# A nanobody against a DUF7352 domain

The surface this nanobody covers is a patch of strands and loops, where greasy side chains and prolines lie beside exposed backbone and an acidic residue. It belongs to a DUF7352 domain-containing protein from Bacteria candidate phyla.

Target sequence: MRTIYKYPIPIEGAFEIELPTGAMILSFQSQNGVPCIWAMVDTGFVEEERSFRLFGTGHPIGNIPKGVSLHYIGTMQQSQIPPLVWHLFEEAKK

Starting nanobody: QVQLVESGGGLVQAGGSLRLSCAASGFDSRYGIMAWYRQAPGKEREWVAAIVGGIDLTRYADSVKGRFTISRDNAKNTVYLQMNSLKPEDTAVYYCNVLLWGLGRPAYNYWGQGTQVTVSA

Folding the sequences together gives this model.
Amino acid sequence: MRTIYKYPIPIEGAFEIELPTGAMILSFQSQNGVPCIWAMVDTGFVEEERSFRLFGTGHPIGNIPKGVSLHYIGTMQQSQIPPLVWHLFEEAKK
Amino acid sequence: QVQLVESGGGLVQAGGSLRLSCAASGFDSRYGIMAWYRQAPGKEREWVAAIVGGIDLTRYADSVKGRFTISRDNAKNTVYLQMNSLKPEDTAVYYCNVLLWGLGRPAYNYWGQGTQVTVSA
């Protein structure tokens, strides 16, 4: 069945999420203060590990291995006070 | 059960230093943001500093930048506030805070009991 699932995320510089094969990341937004991604999925497909990187505004972007690219997903305002804004990327091998 | 316990407050002369500690338990810190707030008598609670340990990110209110440092010991699940060059205007009850979410839950703020800091002229 093709549908859209929501996945709350941790606030970590790098993390993984199990998603059905071929899942399409649609957006990165806050829902009731919870940072989430939404993905279009086929629920009958096997799950695979997808890798992500999360940065705050002004945070240095370092330690990207050769042969890895970052694909921008979105920007989410966590709060104004404290002033926290997140930028989410997916890691992909070149 | 979420618990936040502050310690390290006290009386200090202007120009002095204090280090506050917040021992945290009962939650997965990967799903939260920790901060210090303070409240002086007759004033609203105001934000002081925040730390996001998973991405090594800190934020400070303008009034404390360069004087206060927030840090975290992940092994002890403890957050610190090093307060240097203290001024009488820093006198307040200091509160540890976590904004916490989890699977199937909206985000919610948890607060400690507070620790008194008094800075004498």
């Amino acid at each position: 069945m093709r549908t859209i699932y929501k996945y709350p995320i941790p606030i970590e510089g790098a993390f993984e999420i199990e998603l059905p094969t071929g899942a399409m990341i649609l957006s990165f937004q806050s829902q009731n203060g919870v940072p989430c991604i939404w993905a279009m999925v086929d629920t009958g497909f096997v799950e695979e590990e997808r890798s992500f990187r999360l940065f705050g505004t002004g945070h240095p972007i370092g330690n990207i291995p050769k042969g890895v690219s970052l694909h921008y997903i979105g920007t989410m305002q966590q709060s104004q006070i404290p002033p926290l804004v997140w930028h989410l990327f997916e890691e992909a091998k070149k | 059960q979420v618990q936040l316990v502050e310690s390290g407050g006290g009386l200090v002369q202007a120009g002095g230093s204090l280090r506050l500690s917040c021992a945290a338990s009962g939650f997965d810190s990967r799903y939260g943001i920790m901060a210090w707030y303070r409240q002086a008598p007759g004033k609203e609670r105001e934000w002081v500093a925040a730390i996001v340990g998973g991405i090594d990110l800190t934020r400070y209110a303008d009034s404390v930048k360069g004087r206060f440092t927030i840090s975290r010991d992940n092994a002890k699940n403890t957050v610190y506030l090093q307060m240097n060059s203290l001024k009488p205007e820093d006198t307040a009850v200091y509160y540890c805070n976590v904004l916490l979410w989890g699977l199937g839950r909206p985000a919610y703020n948890y607060w400690g009991q507070g620790t008194q800091v008094t800075v004498s002229a």

Residues are numbered sequentially along each chain, without an antibody numbering scheme. All structures and outcomes here are a model's predictions, untested by experiment. Each trial changes the template, meaning the best design so far.

## Trial 1: N109D

The binder's Asn109, in CDR3, has no steady contact with the target. How does N109D change predicted binding?

It leaves it about as is, and the template stays. Aspartate makes no steady contact either, so its charge probably has nothing to act on.

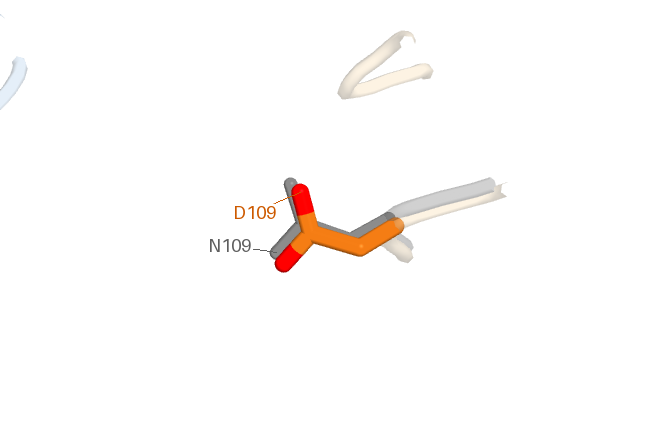
N109D, with no target residue near enough to draw; close-ups show old side chains in gray, new ones in orange and target residues in blue. Each close-up shows one of several predicted models, with close polar atoms joined by dashes; some don't hold up in repeat predictions, and the text doesn't count them.

## Trial 2: R30F+L57N

Arg30 in CDR1 packs and forms a salt bridge with the target's Glu12, and makes a backbone hydrogen bond with its Ile11. Leu57 in CDR2 rests on the target's Trp86. After R30F+L57N, does predicted binding go down?

Yes, steeply, and the pair is dropped. The model finds no reliable pose. Losing the charge pair or the greasy contact could be responsible, but this trial cannot separate them.

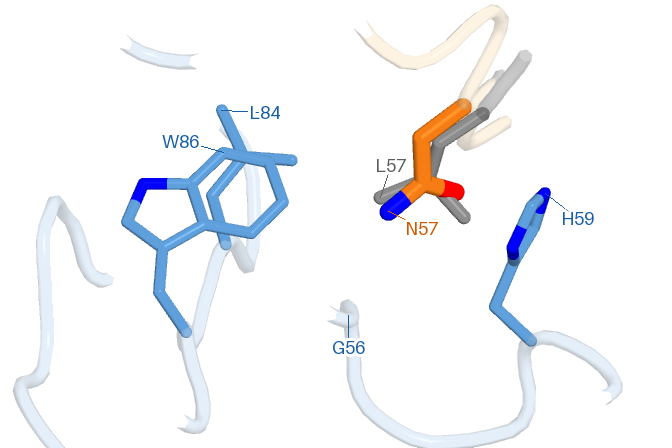
L57N beside the target's Gly56, His59, Leu84 and Trp86.

## Trial 3: S29F

Ser29, in CDR1, has no lasting contact with the target. Does S29F compromise recognition?

No, predicted recognition is essentially unaffected, and serine stays. The phenylalanine ring finds no steady partner, which likely explains the indifference.

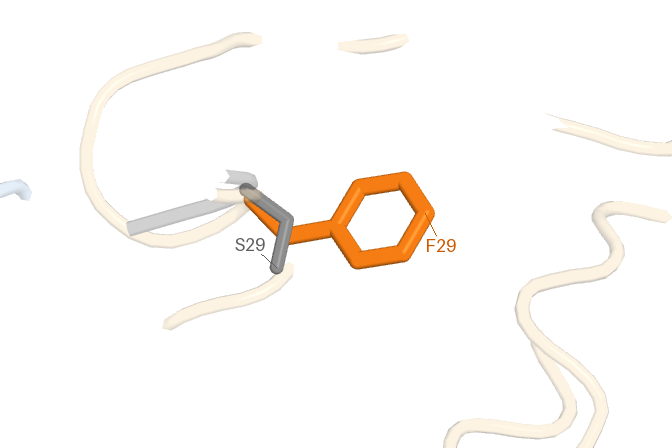
S29F, with no target residue close enough to draw.

## Trial 4: L57Y+R105K

Leu57 lies against the target's Trp86, while Arg105 in CDR3 only grazes its Val34. Is the binder predicted to bind better with L57Y+R105K?

No, about the same, so neither change is kept. Tyr57 spreads over the target's Gly56, His59, Leu84 and Trp86 and hydrogen-bonds to its Thr57 backbone, while Lys105 still grazes Val34. The binder's Arg59 loses its own bond to Thr57, so the gain may be merely a trade.

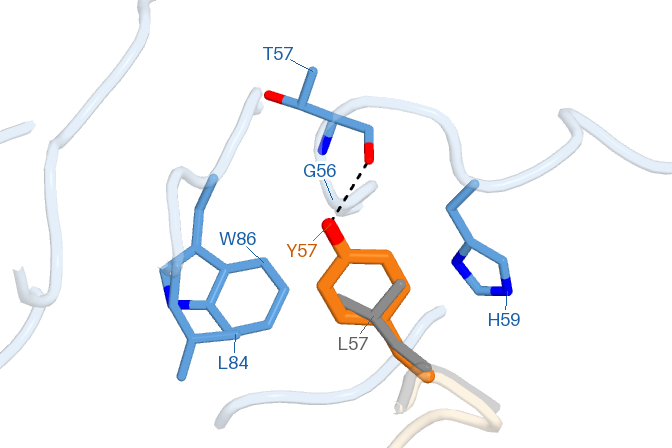
L57Y with the target's Gly56, Thr57, His59, Leu84 and Trp86.

## Trial 5: I33D+L99Q

Ile33 in CDR1 packs against the target's Gln78 and Leu84, and Leu99 in CDR3 brushes that same Gln78. Would swapping the template for I33D+L99Q improve our hit?

No, it is a large predicted setback and is discarded. No dependable pose emerges. Burying a charge against leucine is plausibly costly, though the change at 99 may matter as much.

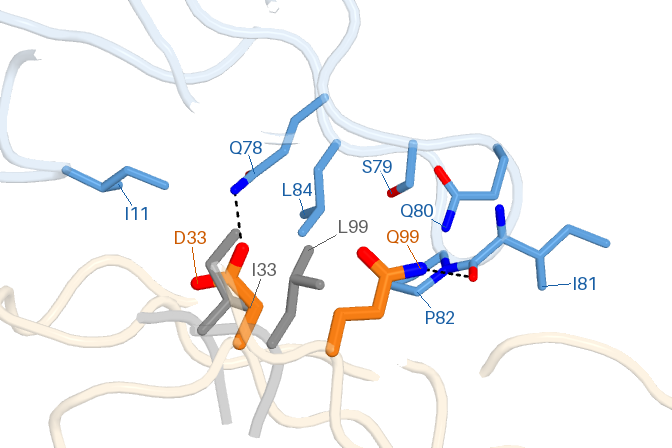
I33D+L99Q near the target's Ile11, Gln78, Ile81, Pro82 and Leu84.

## Trial 6: R59L

Arg59 in CDR2 hydrogen-bonds to the target's backbone at Thr57 and Pro83, and leans on that proline. What does R59L do to predicted binding?

It erodes it, so arginine stays. Leu59 reaches the target's Leu84, and the binder's Leu57 and Trp101 gain contacts with the target's His59 and Gln78, respectively. This packing apparently cannot replace hydrogen bonds that a leucine side chain is unable to make.

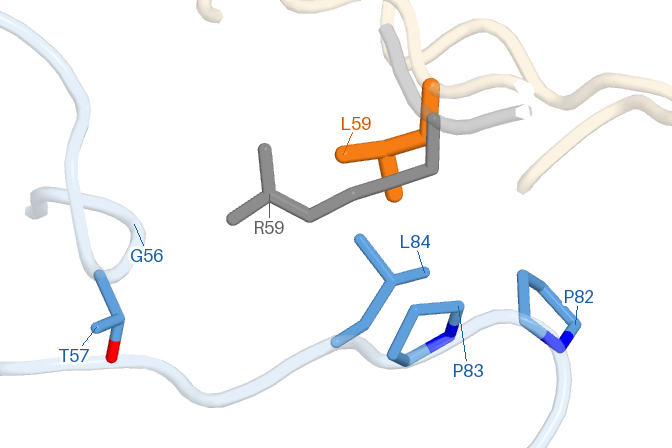
R59L with the target's Thr57, Pro82, Pro83 and Leu84.

## Trial 7: V52A

Val52 in CDR2 touches the target's Ile11, Leu84 and Trp86. Does predicted binding fall after V52A?

No, it rises instead, and this variant becomes the template. Ala52 touches only Trp86, and the binder's Gly54 shifts its backbone hydrogen bond from the target's Gly13 to Ile11. The smaller side chain may let CDR2 settle more comfortably.

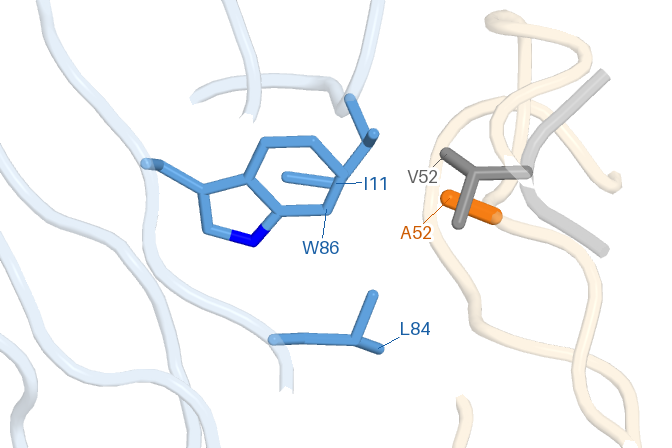
V52A facing the target's Ile11, Leu84 and Trp86.

## Trial 8: I33L+L99R

Ile33 sits against the target's Gln78 and Leu84, and Leu99 lightly touches its Gly33 and Gln78. Does I33L+L99R compromise recognition?

Yes, severely in the prediction, and the template stands. Leu33 keeps the same partners, Arg99 skims the target's Asn32 and Gly33, and the binder's Trp101 gains contact with Gln78. These small shifts do not explain so large a loss.

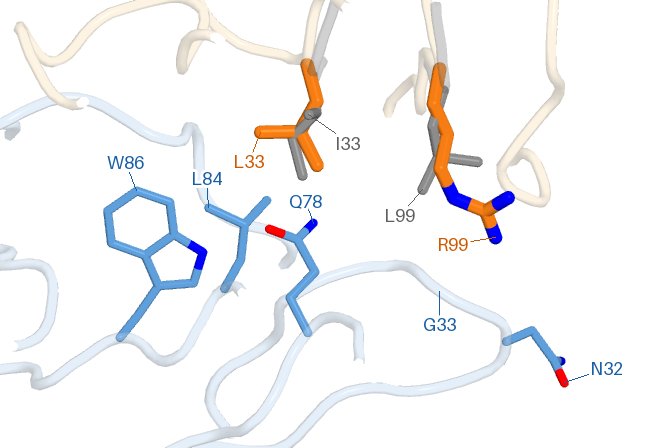
I33L+L99R with the target's Asn32, Gly33, Gln78, Leu84 and Trp86.

## Trial 9: L99P

Leu99, at the base of CDR3, has only glancing contact with the target's Gly33 and Gln78. Is binding expected to be better with L99P?

No, far worse, so leucine stays. Pro99 has no steady contact, and although the binder's Ile33 gains the target's Ile11, other contacts suffer. Arg30 loses its salt bridge, and Trp101 loses its hydrogen bond to the target's Ile9 and its packing against Val34. Since the glutamine and arginine variants also fared badly, albeit with second changes, Leu99 may support the shape of the binding loops.

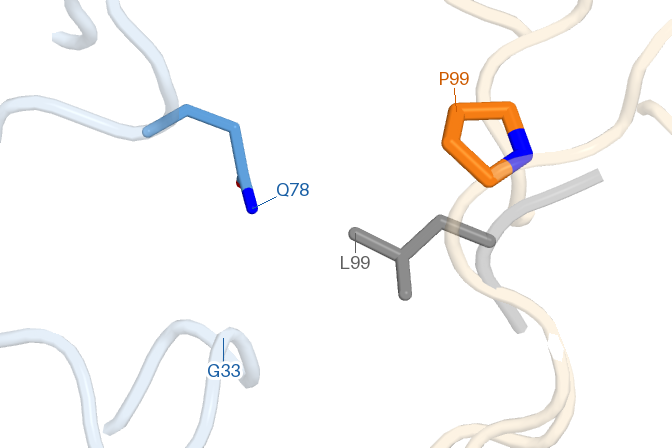
L99P near the target's Gly33 and Gln78.

## Trial 10: R30L+W101Y

Arg30 engages the target's Ile11 and Glu12. Trp101 in CDR3 hydrogen-bonds to the target's Ile9 backbone and packs against its Ile11, Val34 and Pro35. Would R30L+W101Y be an improvement on the template?

No, it is a predicted setback and is set aside. Leu30 makes no steady contact, and the binder's Tyr31 lets go of the target's Ile9. Tyr101 keeps the packing partners but hydrogen-bonds to the target's Gly33 backbone and Gln78 instead. The lost salt bridge and lost hold on Ile9 are both plausible causes.

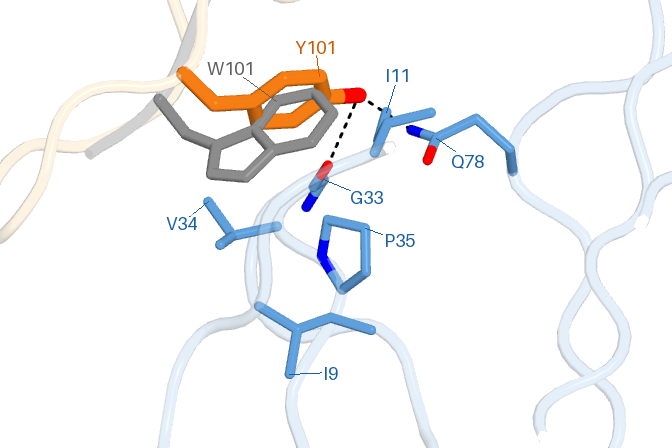
W101Y among the target's Ile9, Ile11, Gly33, Val34, Pro35 and Gln78.

## Trial 11: Y31F+L57D

Tyr31 in CDR1 covers the target's Ile9 and Pro10, and Leu57 now lies against its Gly56 and His59. How does Y31F+L57D affect predicted binding?

It weakens it, and neither change is kept. Phe31 retains both partners, whereas Asp57 meets the target's Trp86 and the binder's Arg59 loses its bond to the Pro83 backbone. A charge against an aromatic ring is the likelier culprit, though neither change is tested alone.

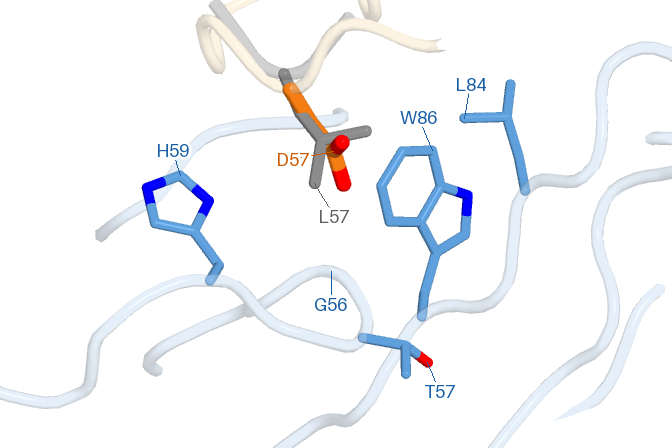
L57D beside the target's Gly56, Thr57, His59, Leu84 and Trp86.

## Trial 12: S29F

Ser29 still has no steady target contact in the template carrying Ala52. Does S29F lower predicted binding here?

No, it stays level, and serine remains. Again the ring finds nothing to settle against.

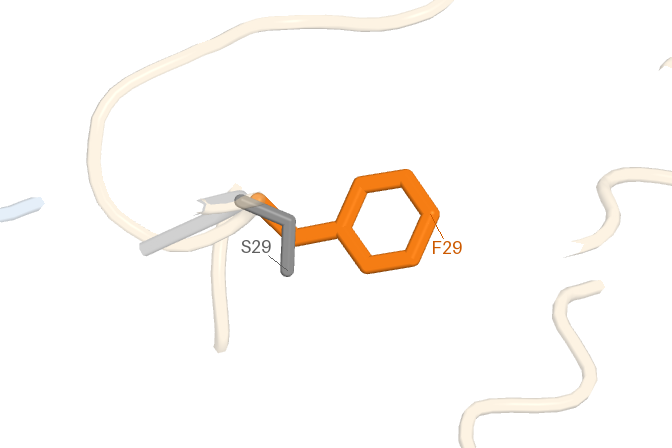
S29F, with no target residue within drawing range.

## Trial 13: I33L+W101Y

Ile33 meets the target's Gln78 and Leu84, while Trp101 bonds to its Ile9 backbone and covers Ile11, Val34 and Pro35. Does I33L+W101Y compromise recognition?

Yes, predicted recognition suffers, and the pair is dropped. Leu33 adds the target's Ile11, and Tyr101 keeps the packing but lacks the hydrogen bond. Both Tyr101 variants lose that bond and fare worse, which suggests it matters, although each carries a second change.

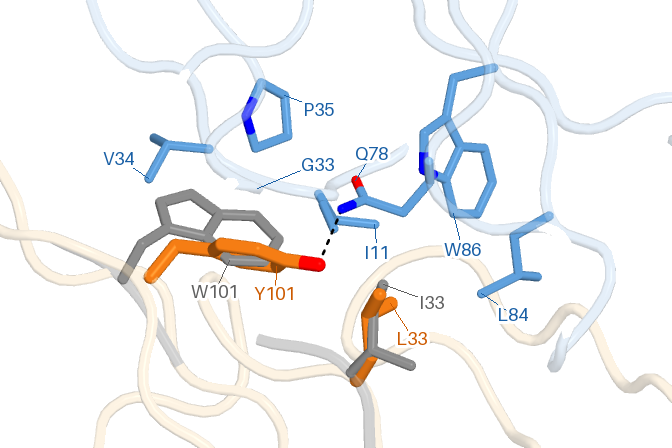
I33L+W101Y with the target's Ile11, Val34, Pro35, Gln78, Leu84 and Trp86.

## Trial 14: A50S

Ala50 in CDR2 rests on the target's Pro82. Does the model expect better binding with A50S?

No, far worse, so alanine stays. The variant has no trustworthy pose. Its added hydroxyl may be buried against the proline ring without a hydrogen-bonding partner.

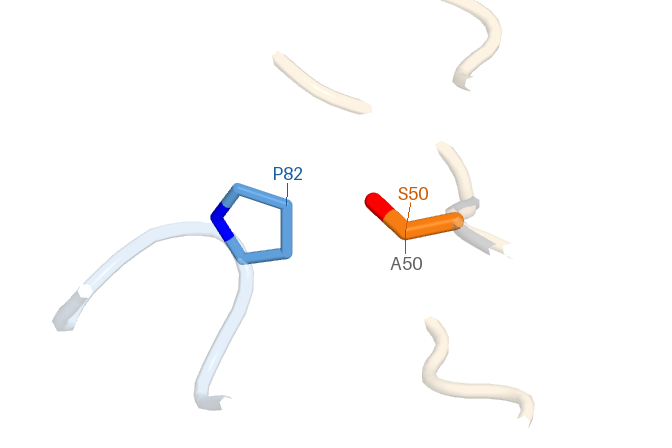
A50S, laid onto the template's pose, beside the target's Pro82.

## Trial 15: I55Y

Ile55 in CDR2 touches the target's Ile11, Glu12, Gly13 and Leu54. Would trading the template for I55Y improve our hit?

No, it is a lateral move in the prediction and is not adopted. Tyr55 gives up Glu12, adds the target's Phe55 and Trp86, and hydrogen-bonds to its Gly56 backbone. This spot seems to accept a ring without rewarding it.

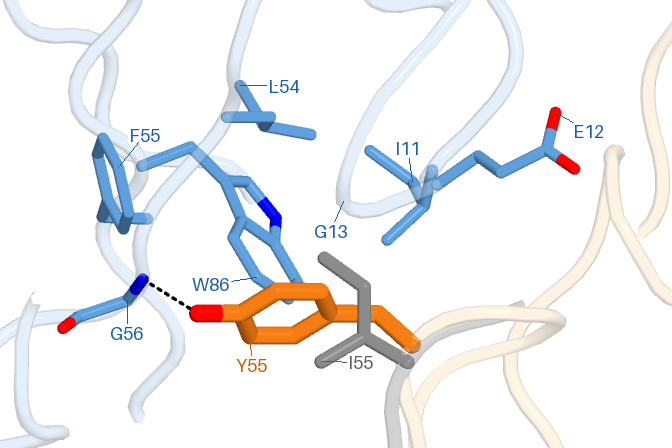
I55Y among the target's Ile11, Glu12, Gly13, Leu54, Phe55, Gly56 and Trp86.

## Trial 16: S29Y+L100T

Neither Ser29 in CDR1 nor Leu100 in CDR3 steadily touches the target. What does S29Y+L100T do to predicted binding?

It boosts it, and both changes enter the template. Neither new residue makes a steady contact, and the binder's Ile33 loses touch with the target's Gln78, so contacts do not explain the gain. An effect on loop shape is possible, but neither change can be credited alone.

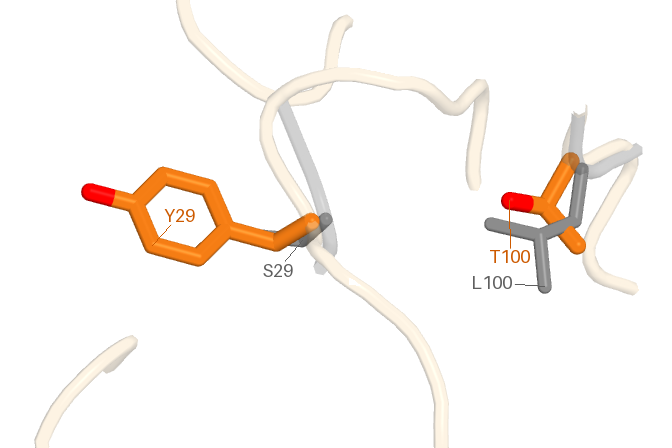
S29Y+L100T, with no target residue near enough to show.

## Trial 17: R59S

Arg59 still bonds to the target's backbone at Thr57 and Pro83 and packs against the proline. After R59S, does predicted binding decline?

Yes, it does, and arginine is retained. Ser59 scarcely reaches the target's Pro83 and Leu84, though the binder's Ile33 regains Gln78. With leucine also falling short, this position seems to need both length and hydrogen-bond donors.

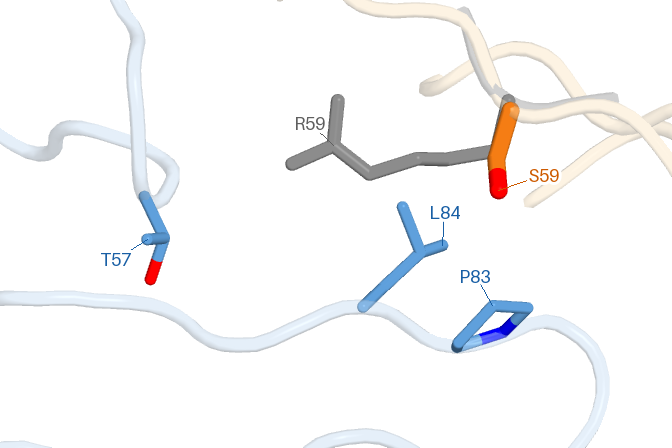
R59S near the target's Thr57, Pro83 and Leu84.

## The resulting design

The best design carries S29Y+V52A+L100T. It is predicted to bind far better than the start, with a confidently modelled interface.

Final sequence: QVQLVESGGGLVQAGGSLRLSCAASGFDYRYGIMAWYRQAPGKEREWVAAIAGGIDLTRYADSVKGRFTISRDNAKNTVYLQMNSLKPEDTAVYYCNVLTWGLGRPAYNYWGQGTQVTVSA

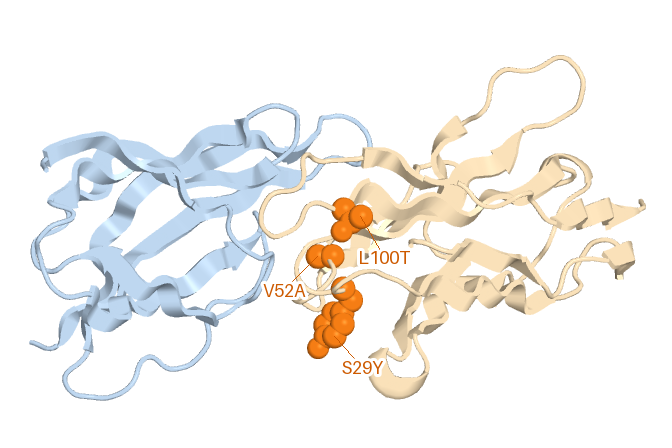
The whole final complex, with the target pale blue, the binder pale orange and the side chains that differ from the start as orange spheres.

## What this target wants from a binder

The predictions favor nonpolar packing pinned by hydrogen bonds to the target's backbone. The binder's Arg59 supplies such bonds at Thr57 and Pro83, and its Trp101 at Ile9, while covering Ile11, Val34 and Pro35. Arg30 pairs with the target's Glu12, and Tyr31 covers its Ile9 and Pro10. Support for Arg30 and Trp101 comes from paired changes and is less certain.

Small side chains are favored in the middle, with the binder's Ala50 on the target's Pro82 and Ala52 on Trp86. Around them, Ile33 meets the target's Leu84, and framework Trp47, never varied, covers its Ile81 through Pro83. Binder positions 55 and 57 appear to accept aliphatic or aromatic residues. Leu99, and Tyr29 with Thr100 as a pair, are favored despite little or no direct contact.

The predictions argue against a hydroxyl at binder position 50, losing arginine at 59, replacing Leu99 and, more tentatively, small polar or acidic residues at 33 and 57. Extra contacts alone are a poor guide to predicted binding on this surface.